The target was a coil-containing protein from an unclassified member of the Caudoviricetes, the tailed phages. Its site combined helix, strand and loop residues, and the binder was an antibody Fv.

Target sequence: MATNTDTVFVTWVYANRTFDAMTENGCINFSTSIEELNSSLRAKGYERAGALEWRLKDEQNKTNRI

Starting Fv: VH: EVQLVQSGAEVKKPGASVKVSCKASGYTFTNYEIHWVRQAPGQGLEWIGGIDPKNGEAFYRRKFQGRVTMTADTSTSTVYMELSSLRSEDTAVYYCARLVKYSNAFDYWGQGTLVTVSS VL: DVQVTQSPSSLSASVGDRVTITCRSSESIEIEEDEYLLSWYLHKPGKAPQLLIYEASKRASGVPDRFSGSGSGTDFTLTISSLQPEDFATYYCQQGLYAPLTFGQGTKVEIK

Predicted structure:
């Protein structure tokens, strides 16, 4: 139904001391700075859906073409 | 109604191990992490670690690394926390709690399990 | 590790009083502009803790509107606008941005 990269949860990884952006397919980015990770996710086309939750902004438009 | 029901009180000697269970009901077990928090007598709440039951991945506070193991059994919707090499300072009430991922808050808690470590 | 420190450690108040508890984080727990991962819990002896407030200011389901949370930067406040007899408890704040997740040392509220 939803693609494996449509939803991202941000998680603190203690062993690495990083914030990891996690999808069902695994980590798509990480940073030691929440501010840098947030900027990276916006650059990848995500928008926030909750404090630690991101969703792909153009999900509806991407599913419709000839 | 979400419920987390824990196993009963335990009395242990120093050097022993204890395994506490936390059975979840009323929600989709694999959609939420279960974390463990303890409270020693006269003390506040101390986070121990948690587990994602979807993949069995556990993560622990550094002071417990090497002494704690968390596991999940999806067939019974139960999480276990085992703490080894017990010391008197491990005497506490141990709670399991459900993590809400979008806020990292604990919205439902088990009733607590008293673990007493005494010689 | 990020510490959260509460004050006061305890207080006594009468039914109907306005009660204020503060929590200070050793580091910023801001995730975005004016959004903070700070939660408040109520805990009575022999009972499970109960979530009251999450994200600094959002009430959990079923929590009476006399409970409110606020804060900015590193300073956060739980307010009980009109204390009720059932509000006798110990209150804890918790930061949720960095592991380990950490709790304040607690504030015991006693009813006179």
């Amino acid at each position: 139904m939803a693609t494996n990269t449509d939803t991202v949860f941000v998680t603190w990884v203690y062993a690495n001391r990083t914030f990891d952006a996690m999808t069902e397919n695994g980590c798509i980015n990480f940073s030691t700075s929440i501010e840098e990770l947030n900027s990276s996710l916006r650059a990848k086309g995500y928008e926030r859906a909750g404090a630690l939750e991101w969703r792909l902004k153009d999900e509806q438009n991407k599913t419709n073409r000839i | 109604e979400v419920q987390l029901v824990q196993s009963g009180a335990e009395v242990k000697k120093p050097g022993a191990s204890v395994k506490v269970s936390c059975k979840a009901s009323g929600y989709t077990f694999t959609n939420y992490e279960i974390h463990w928090v303890r409270q020693a007598p006269g003390q506040g709440l101390e986070w121990i670690g948690g587990i994602d039951p979807k993949n069995g991945e556990a993560f622990y506070r550094r002071k417990f690394q090497g002494r704690v193991t968390m596991t999940a059994d999806t067939s019974t919707s139960t999480v276990y926390m085992e703490l080894s090499s017990l010391r008197s300072e491990d005497t506490a009430v141990y709670y399991c709690a459900r993590l809400v991922k979008y806020s990292n808050a604990f919205d439902y808690w088990g009733q607590g399990t008293l673990v007493t470590v005494s010689s | 590790d990020v510490q959260v420190t509460q004050s006061p450690s305890s207080l006594s108040a009468s039914v109907g009083d306005r009660v204020t508890i503060t929590c200070r984080s050793s580091e910023s727990i801001e995730i975005e502009e004016d959004e903070y991962l700070l939660s408040w819990y109520l805990h009575k002896p022999g009972k499970a803790p109960q979530l009251l407030i999450y994200e600094a200011s959002k009430r959990a389901s079923g929590v009476p509107d006399r409970f409110s949370g606020s804060g900015s930067g590193t300073d956060f406040t739980l307010t009980i606008s009109s204390l009720q007899p059932e509000d006798f408890a110990t209150y804890y704040c918790q930061q949720g941005l960095y592991a380990p997740l950490t709790f304040g040392q607690g504030t015991k509220v006693e009813i006179k």

Residues are numbered sequentially along each chain, without an antibody numbering scheme. All structures were computed rather than measured, so every effect on binding is a prediction. Each mutant was built from, and compared with, the current lead. At first this was the starting Fv, which could not be placed reliably on the target.

With the light-chain swap I31N, in CDR-L1, predicted binding suffered. A branched hydrocarbon gave way to a polar amide of similar size. Neither version had a dependable pose, so contacts could not explain the decline, and Ile31 stayed.

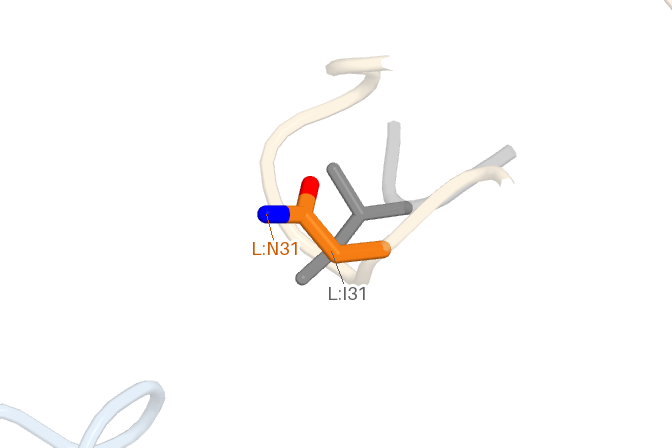
Light-chain I31N, with the old binder laid onto the new pose, the old side chain gray and the new one orange; target residues, blue in close-ups, are too distant to be drawn here. In every panel, a dashed line is a polar contact in that particular model; the text counts only contacts that most of the models share.

Light-chain E32Y likely made the modelled binder neither tighter nor looser than the current lead. Exchanging a negative charge for an aromatic ring in CDR-L1 left the placement of the Fv unresolved, so the comparison said little about either side chain. The swap was not kept.

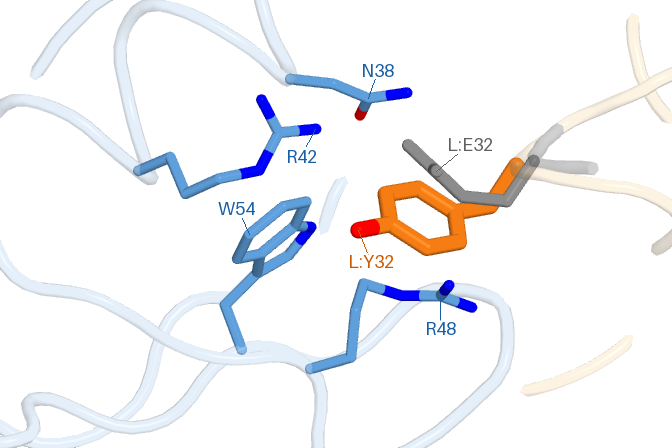
Light-chain E32Y, with target Asn38, Arg42, Arg48 and Trp54.

Heavy-chain Y102S, in CDR-H3, was expected to raise affinity greatly. A well-defined complex now appeared, in which the backbone of heavy-chain Ser102 formed hydrogen bonds with the backbone of target Ala51 and Leu52. Such bonds require two main chains to approach closely, which a small serine plausibly allowed and a bulky tyrosine obstructed. This mutant became the current lead.

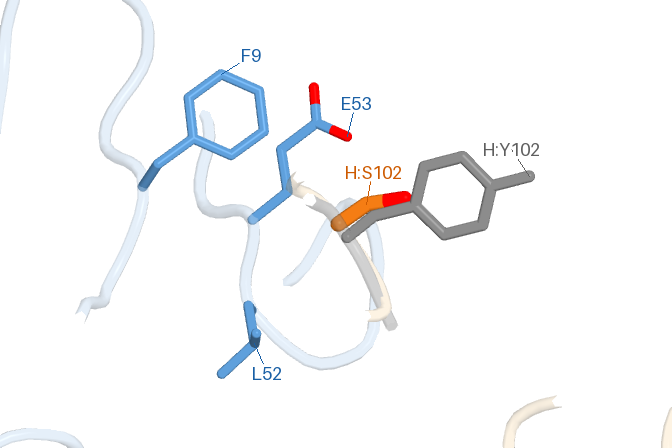
Heavy-chain Y102S, with target Phe9, Leu52 and Glu53.

According to the model, light-chain G96I likely diminished binding sharply. Gly96, in CDR-L3, had only grazed target Leu52, and isoleucine found no lasting partner. Meanwhile, target Leu52 lost both its backbone hydrogen bond to heavy-chain Ser102 and its packing against light-chain Ile31. The added bulk seemed to disturb neighbouring loops, and glycine was retained.

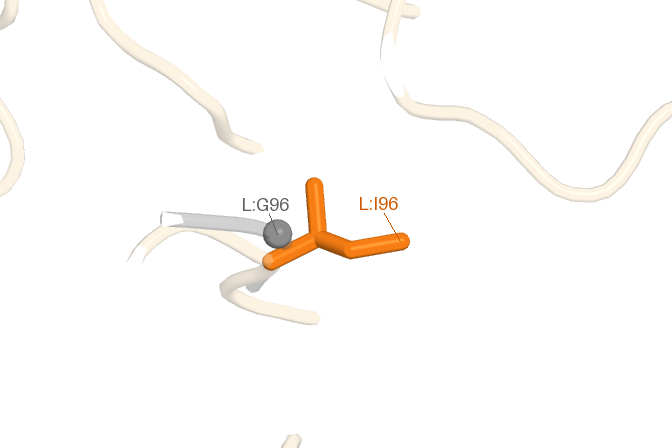
Light-chain G96I, with no target residue near enough to be drawn.

With light-chain E32Q, predicted binding weakened. Glu32 had formed salt bridges with target Arg42 and Arg48 and a hydrogen bond to target Asn38. Glutamine still lay against Arg48 and hydrogen-bonded to both arginines, but the salt bridges and the Asn38 bond were gone. Because the two side chains are nearly identical in shape, charge probably mattered here. The earlier indifference to tyrosine had come in an Fv with no settled pose. Glu32 stayed.

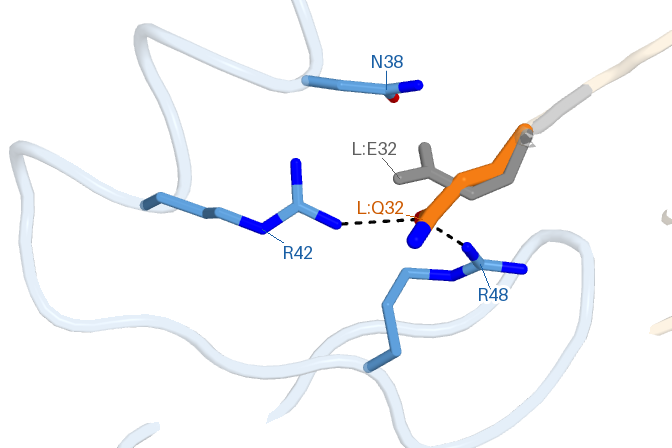
Light-chain E32Q, with target Asn38, Arg42 and Arg48.

The light-chain pair I31V/A99E likely made the modelled binder tighter than the current lead. Valine, one carbon smaller than isoleucine, kept the packing against target Ile34 and Ala51 and the backbone hydrogen bond to target Asn38, but no longer reached Leu52. In CDR-L3, Glu99 merely brushed target Trp12 and Tyr14, as alanine had. These contacts did not explain the gain, and neither swap could be credited alone. Both were carried forward.

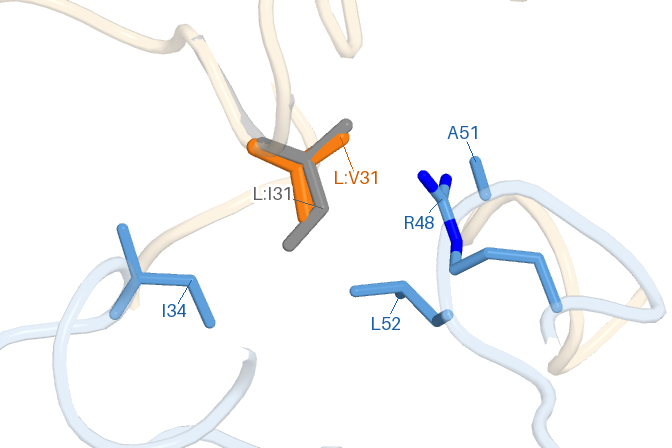
Light-chain I31V, with target Ile34, Arg48, Ala51 and Leu52.

Light-chain E35R was expected to lower affinity severely. Glu35, in CDR-L1, had formed a salt bridge with target Arg48, whereas the mutant could no longer be positioned with confidence. Reversing the charge presumably set two positive groups against each other. The current lead was unchanged.

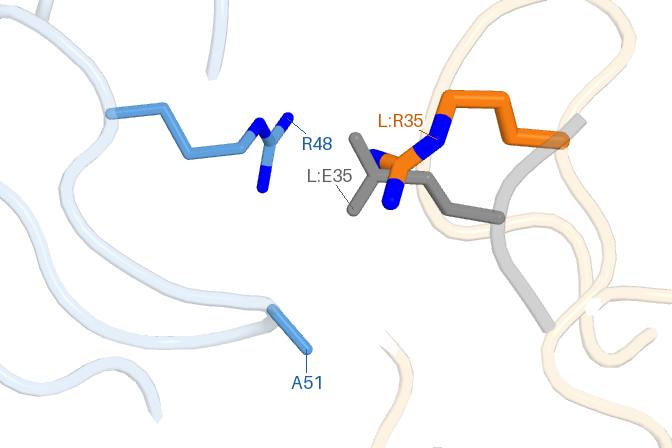
Light-chain E35R, with target Arg48 and Ala51.

By the model's account, light-chain Y98F likely had no appreciable effect on binding. Both rings at this CDR-L3 position rested against target Trp12 and Phe19, suggesting that the tyrosine hydroxyl was dispensable. A new hydrogen bond from heavy-chain Arg62 to target Tyr14 brought no evident benefit, and Tyr98 was retained.

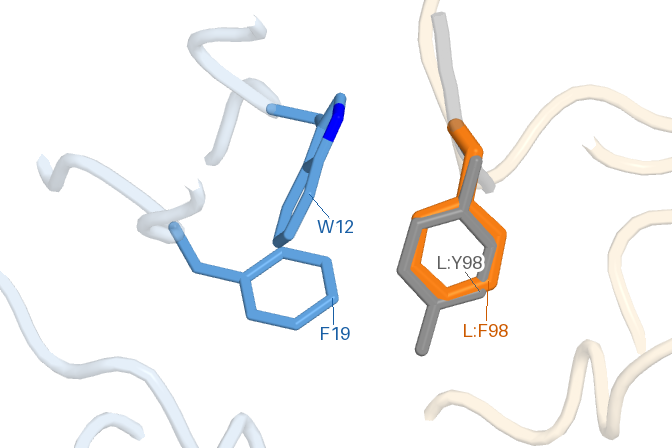
Light-chain Y98F, with target Trp12 and Phe19.

With light-chain L37M/E55R, predicted binding suffered badly. Leu37 in CDR-L1 had packed against target Leu52, and Glu55 in CDR-L2 against target Ala51, but the double mutant had no reliable pose. A more flexible methionine, a long and oppositely charged arginine, or both could have spoiled the fit around this target loop. Neither swap was kept.

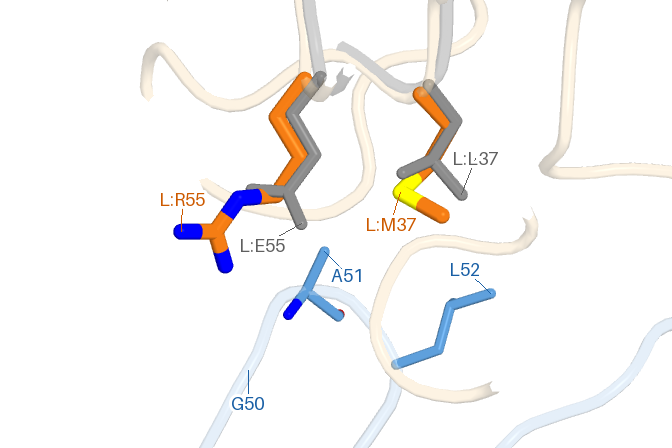
Light-chain L37M/E55R, with target Gly50, Ala51 and Leu52.

Light-chain E35I likely made the Fv a tighter binder in the model. It gave up the salt bridge to target Arg48 and instead packed against that residue and target Ala51. Nearby, light-chain Val31 lost contact with Ala51, and light-chain Glu32 lost its hydrogen bond to target Asn38. Arginine has a hydrocarbon stem as well as a charged tip, so nonpolar packing may have been worth more than a second salt bridge to the same residue. This mutant became the current lead.

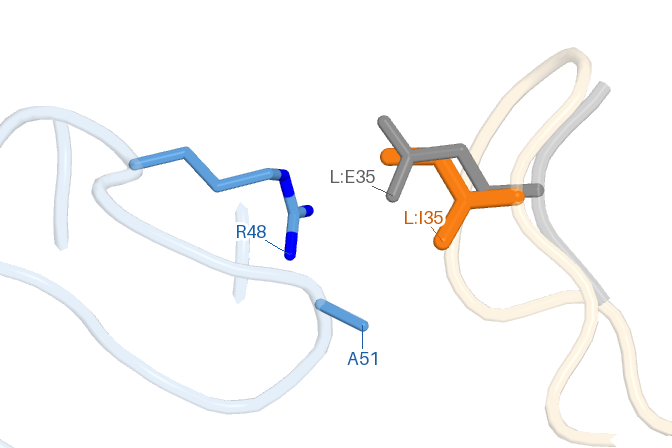
Light-chain E35I, with target Arg48 and Ala51.

Light-chain Y98A was expected to lower affinity greatly. Tyrosine had spanned target Trp12 and Phe19, whereas alanine reached only Trp12. Heavy-chain Arg62 gained a hydrogen bond to target Tyr14, and light-chain Val31 again met target Ala51, but these did not compensate. Together with the tolerated phenylalanine, the result suggested that the ring supplied the important packing. Tyr98 stayed.

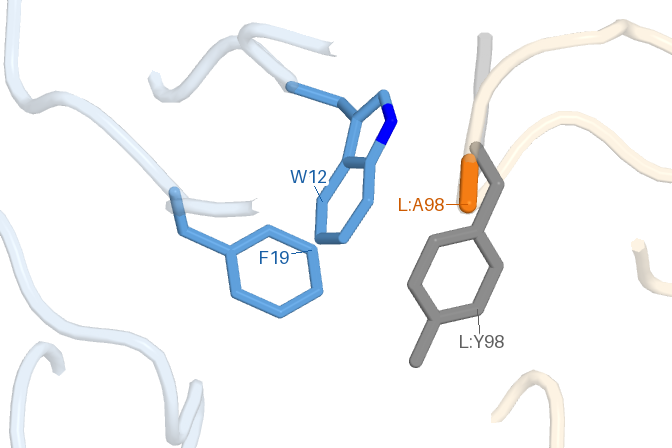
Light-chain Y98A, with target Trp12 and Phe19.

According to the model, heavy-chain S102N/light-chain L97F likely diminished binding. Asn102 kept the backbone pairing with target Leu52, packed against target Gly50 and Ala51, and hydrogen-bonded to the target backbone at Ala51, Leu52 and Glu53. Phe97, in CDR-L3, preserved leucine's contact with target Phe19 and added target Ile34. The richer contacts did not account for the decline. Burying an amide or accommodating a ring can carry a cost, but neither swap was tested alone, and both were set aside.

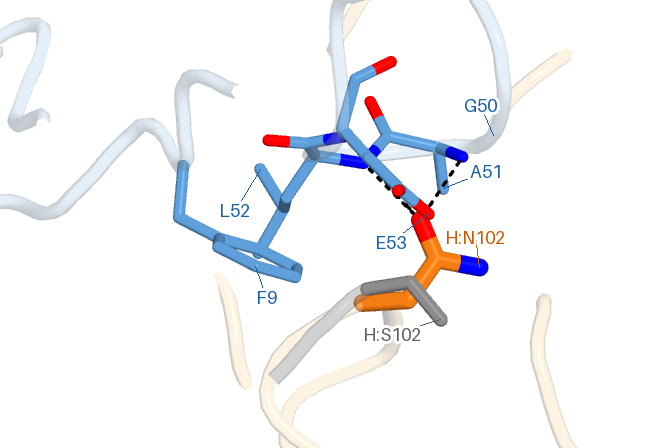
Heavy-chain S102N, with target Phe9, Gly50, Ala51, Leu52 and Glu53.

With light-chain E99F, predicted binding improved. Glutamate had only skimmed target Trp12 and Tyr14, while phenylalanine settled against Trp12. An aromatic ring offers tryptophan a broad nonpolar surface, which probably outweighed the loss of packing between heavy-chain Arg62 and target Tyr14. The swap joined the current lead.

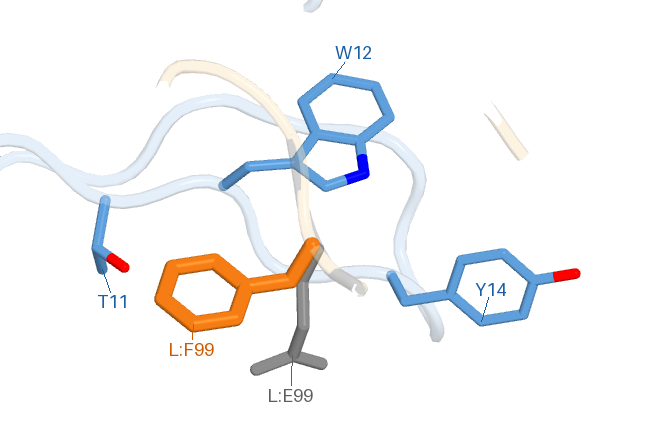
Light-chain E99F, with target Thr11, Trp12 and Tyr14.

Light-chain G96V likely left the modelled binder about as tight as the current lead. Glycine's glancing contact with target Leu52 disappeared, and valine made no persistent contact of its own. Heavy-chain Ser102 packed against target Glu53 and regained a backbone hydrogen bond to target Ala51 that had lapsed along the way. Position 96 may have had room for valine but not isoleucine, although the two were tested in different leads. Glycine stayed.

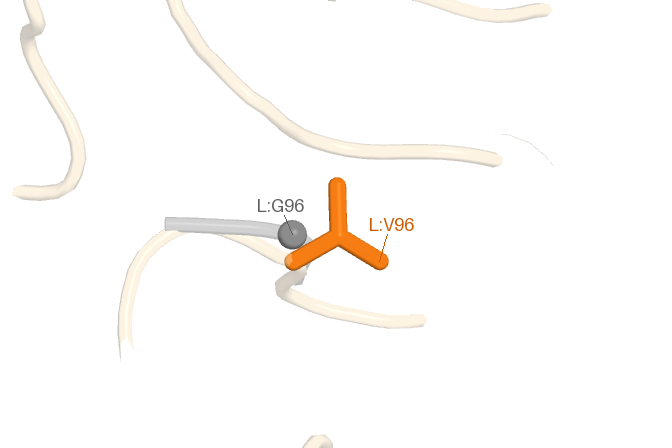
Light-chain G96V, with no target residue near enough to be drawn.

Heavy-chain S102T was expected to leave affinity essentially intact. Threonine preserved serine's backbone hydrogen bond with target Leu52 and added packing against target Phe9 and Glu53, without a clear return. This fitted the idea that the position chiefly needed a side chain compact enough to let the backbones meet. Serine was retained.

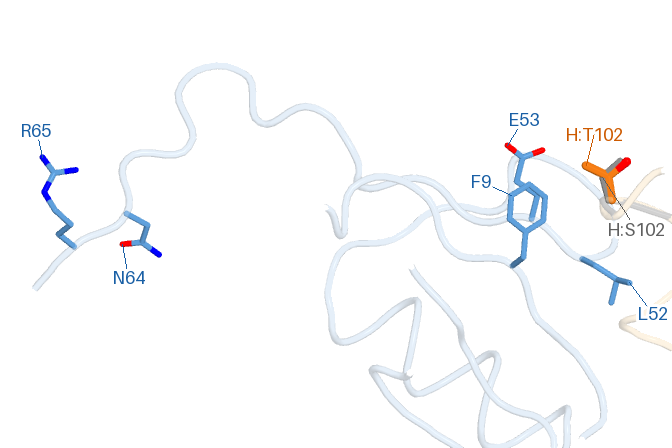
Heavy-chain S102T, with target Phe9, Leu52, Glu53, Asn64 and Arg65.

The best design overall carried heavy-chain Y102S and light-chain I31V/E35I/A99F relative to the start, with position 99 having passed through glutamate. It was predicted to bind far better than the starting Fv, through a confidently modelled interface.

Final Fv: VH: EVQLVQSGAEVKKPGASVKVSCKASGYTFTNYEIHWVRQAPGQGLEWIGGIDPKNGEAFYRRKFQGRVTMTADTSTSTVYMELSSLRSEDTAVYYCARLVKSSNAFDYWGQGTLVTVSS VL: DVQVTQSPSSLSASVGDRVTITCRSSESIEVEEDIYLLSWYLHKPGKAPQLLIYEASKRASGVPDRFSGSGSGTDFTLTISSLQPEDFATYYCQQGLYFPLTFGQGTKVEIK

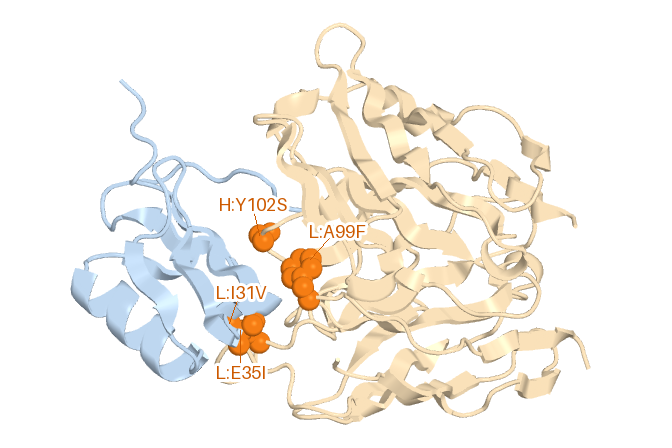
The whole final complex, with the target pale blue, the binder pale orange and the side chains that differ from the start as orange spheres.

The predictions favored a binder that engaged three parts of this target. At the target's Ala51 and Leu52 loop, they favored a compact serine or threonine at heavy-chain 102, paired backbone to backbone with Leu52. Heavy-chain Asn104 and light-chain Leu37 and Glu55 packed around that loop, while heavy-chain Lys101 lay against target Phe9. At target Arg42 and Arg48, they favored a negative glutamate at light-chain 32 and a nonpolar isoleucine at light-chain 35, with an aliphatic residue at light-chain 31 against target Ile34. At target Trp12 and Phe19, they favored aromatic rings at light-chain 98 and 99, alongside light-chain Leu97.

They disfavored tyrosine at heavy-chain 102 and, in the light chain, asparagine at 31, glutamine at 32, arginine at 35, isoleucine at 96 and removal of the ring at 98. Light-chain L37M/E55R and heavy-chain S102N/light-chain L97F were disfavored as pairs. Additional contacts alone did not ensure better predicted binding, which appeared to depend on matching size and charge to each part of the site.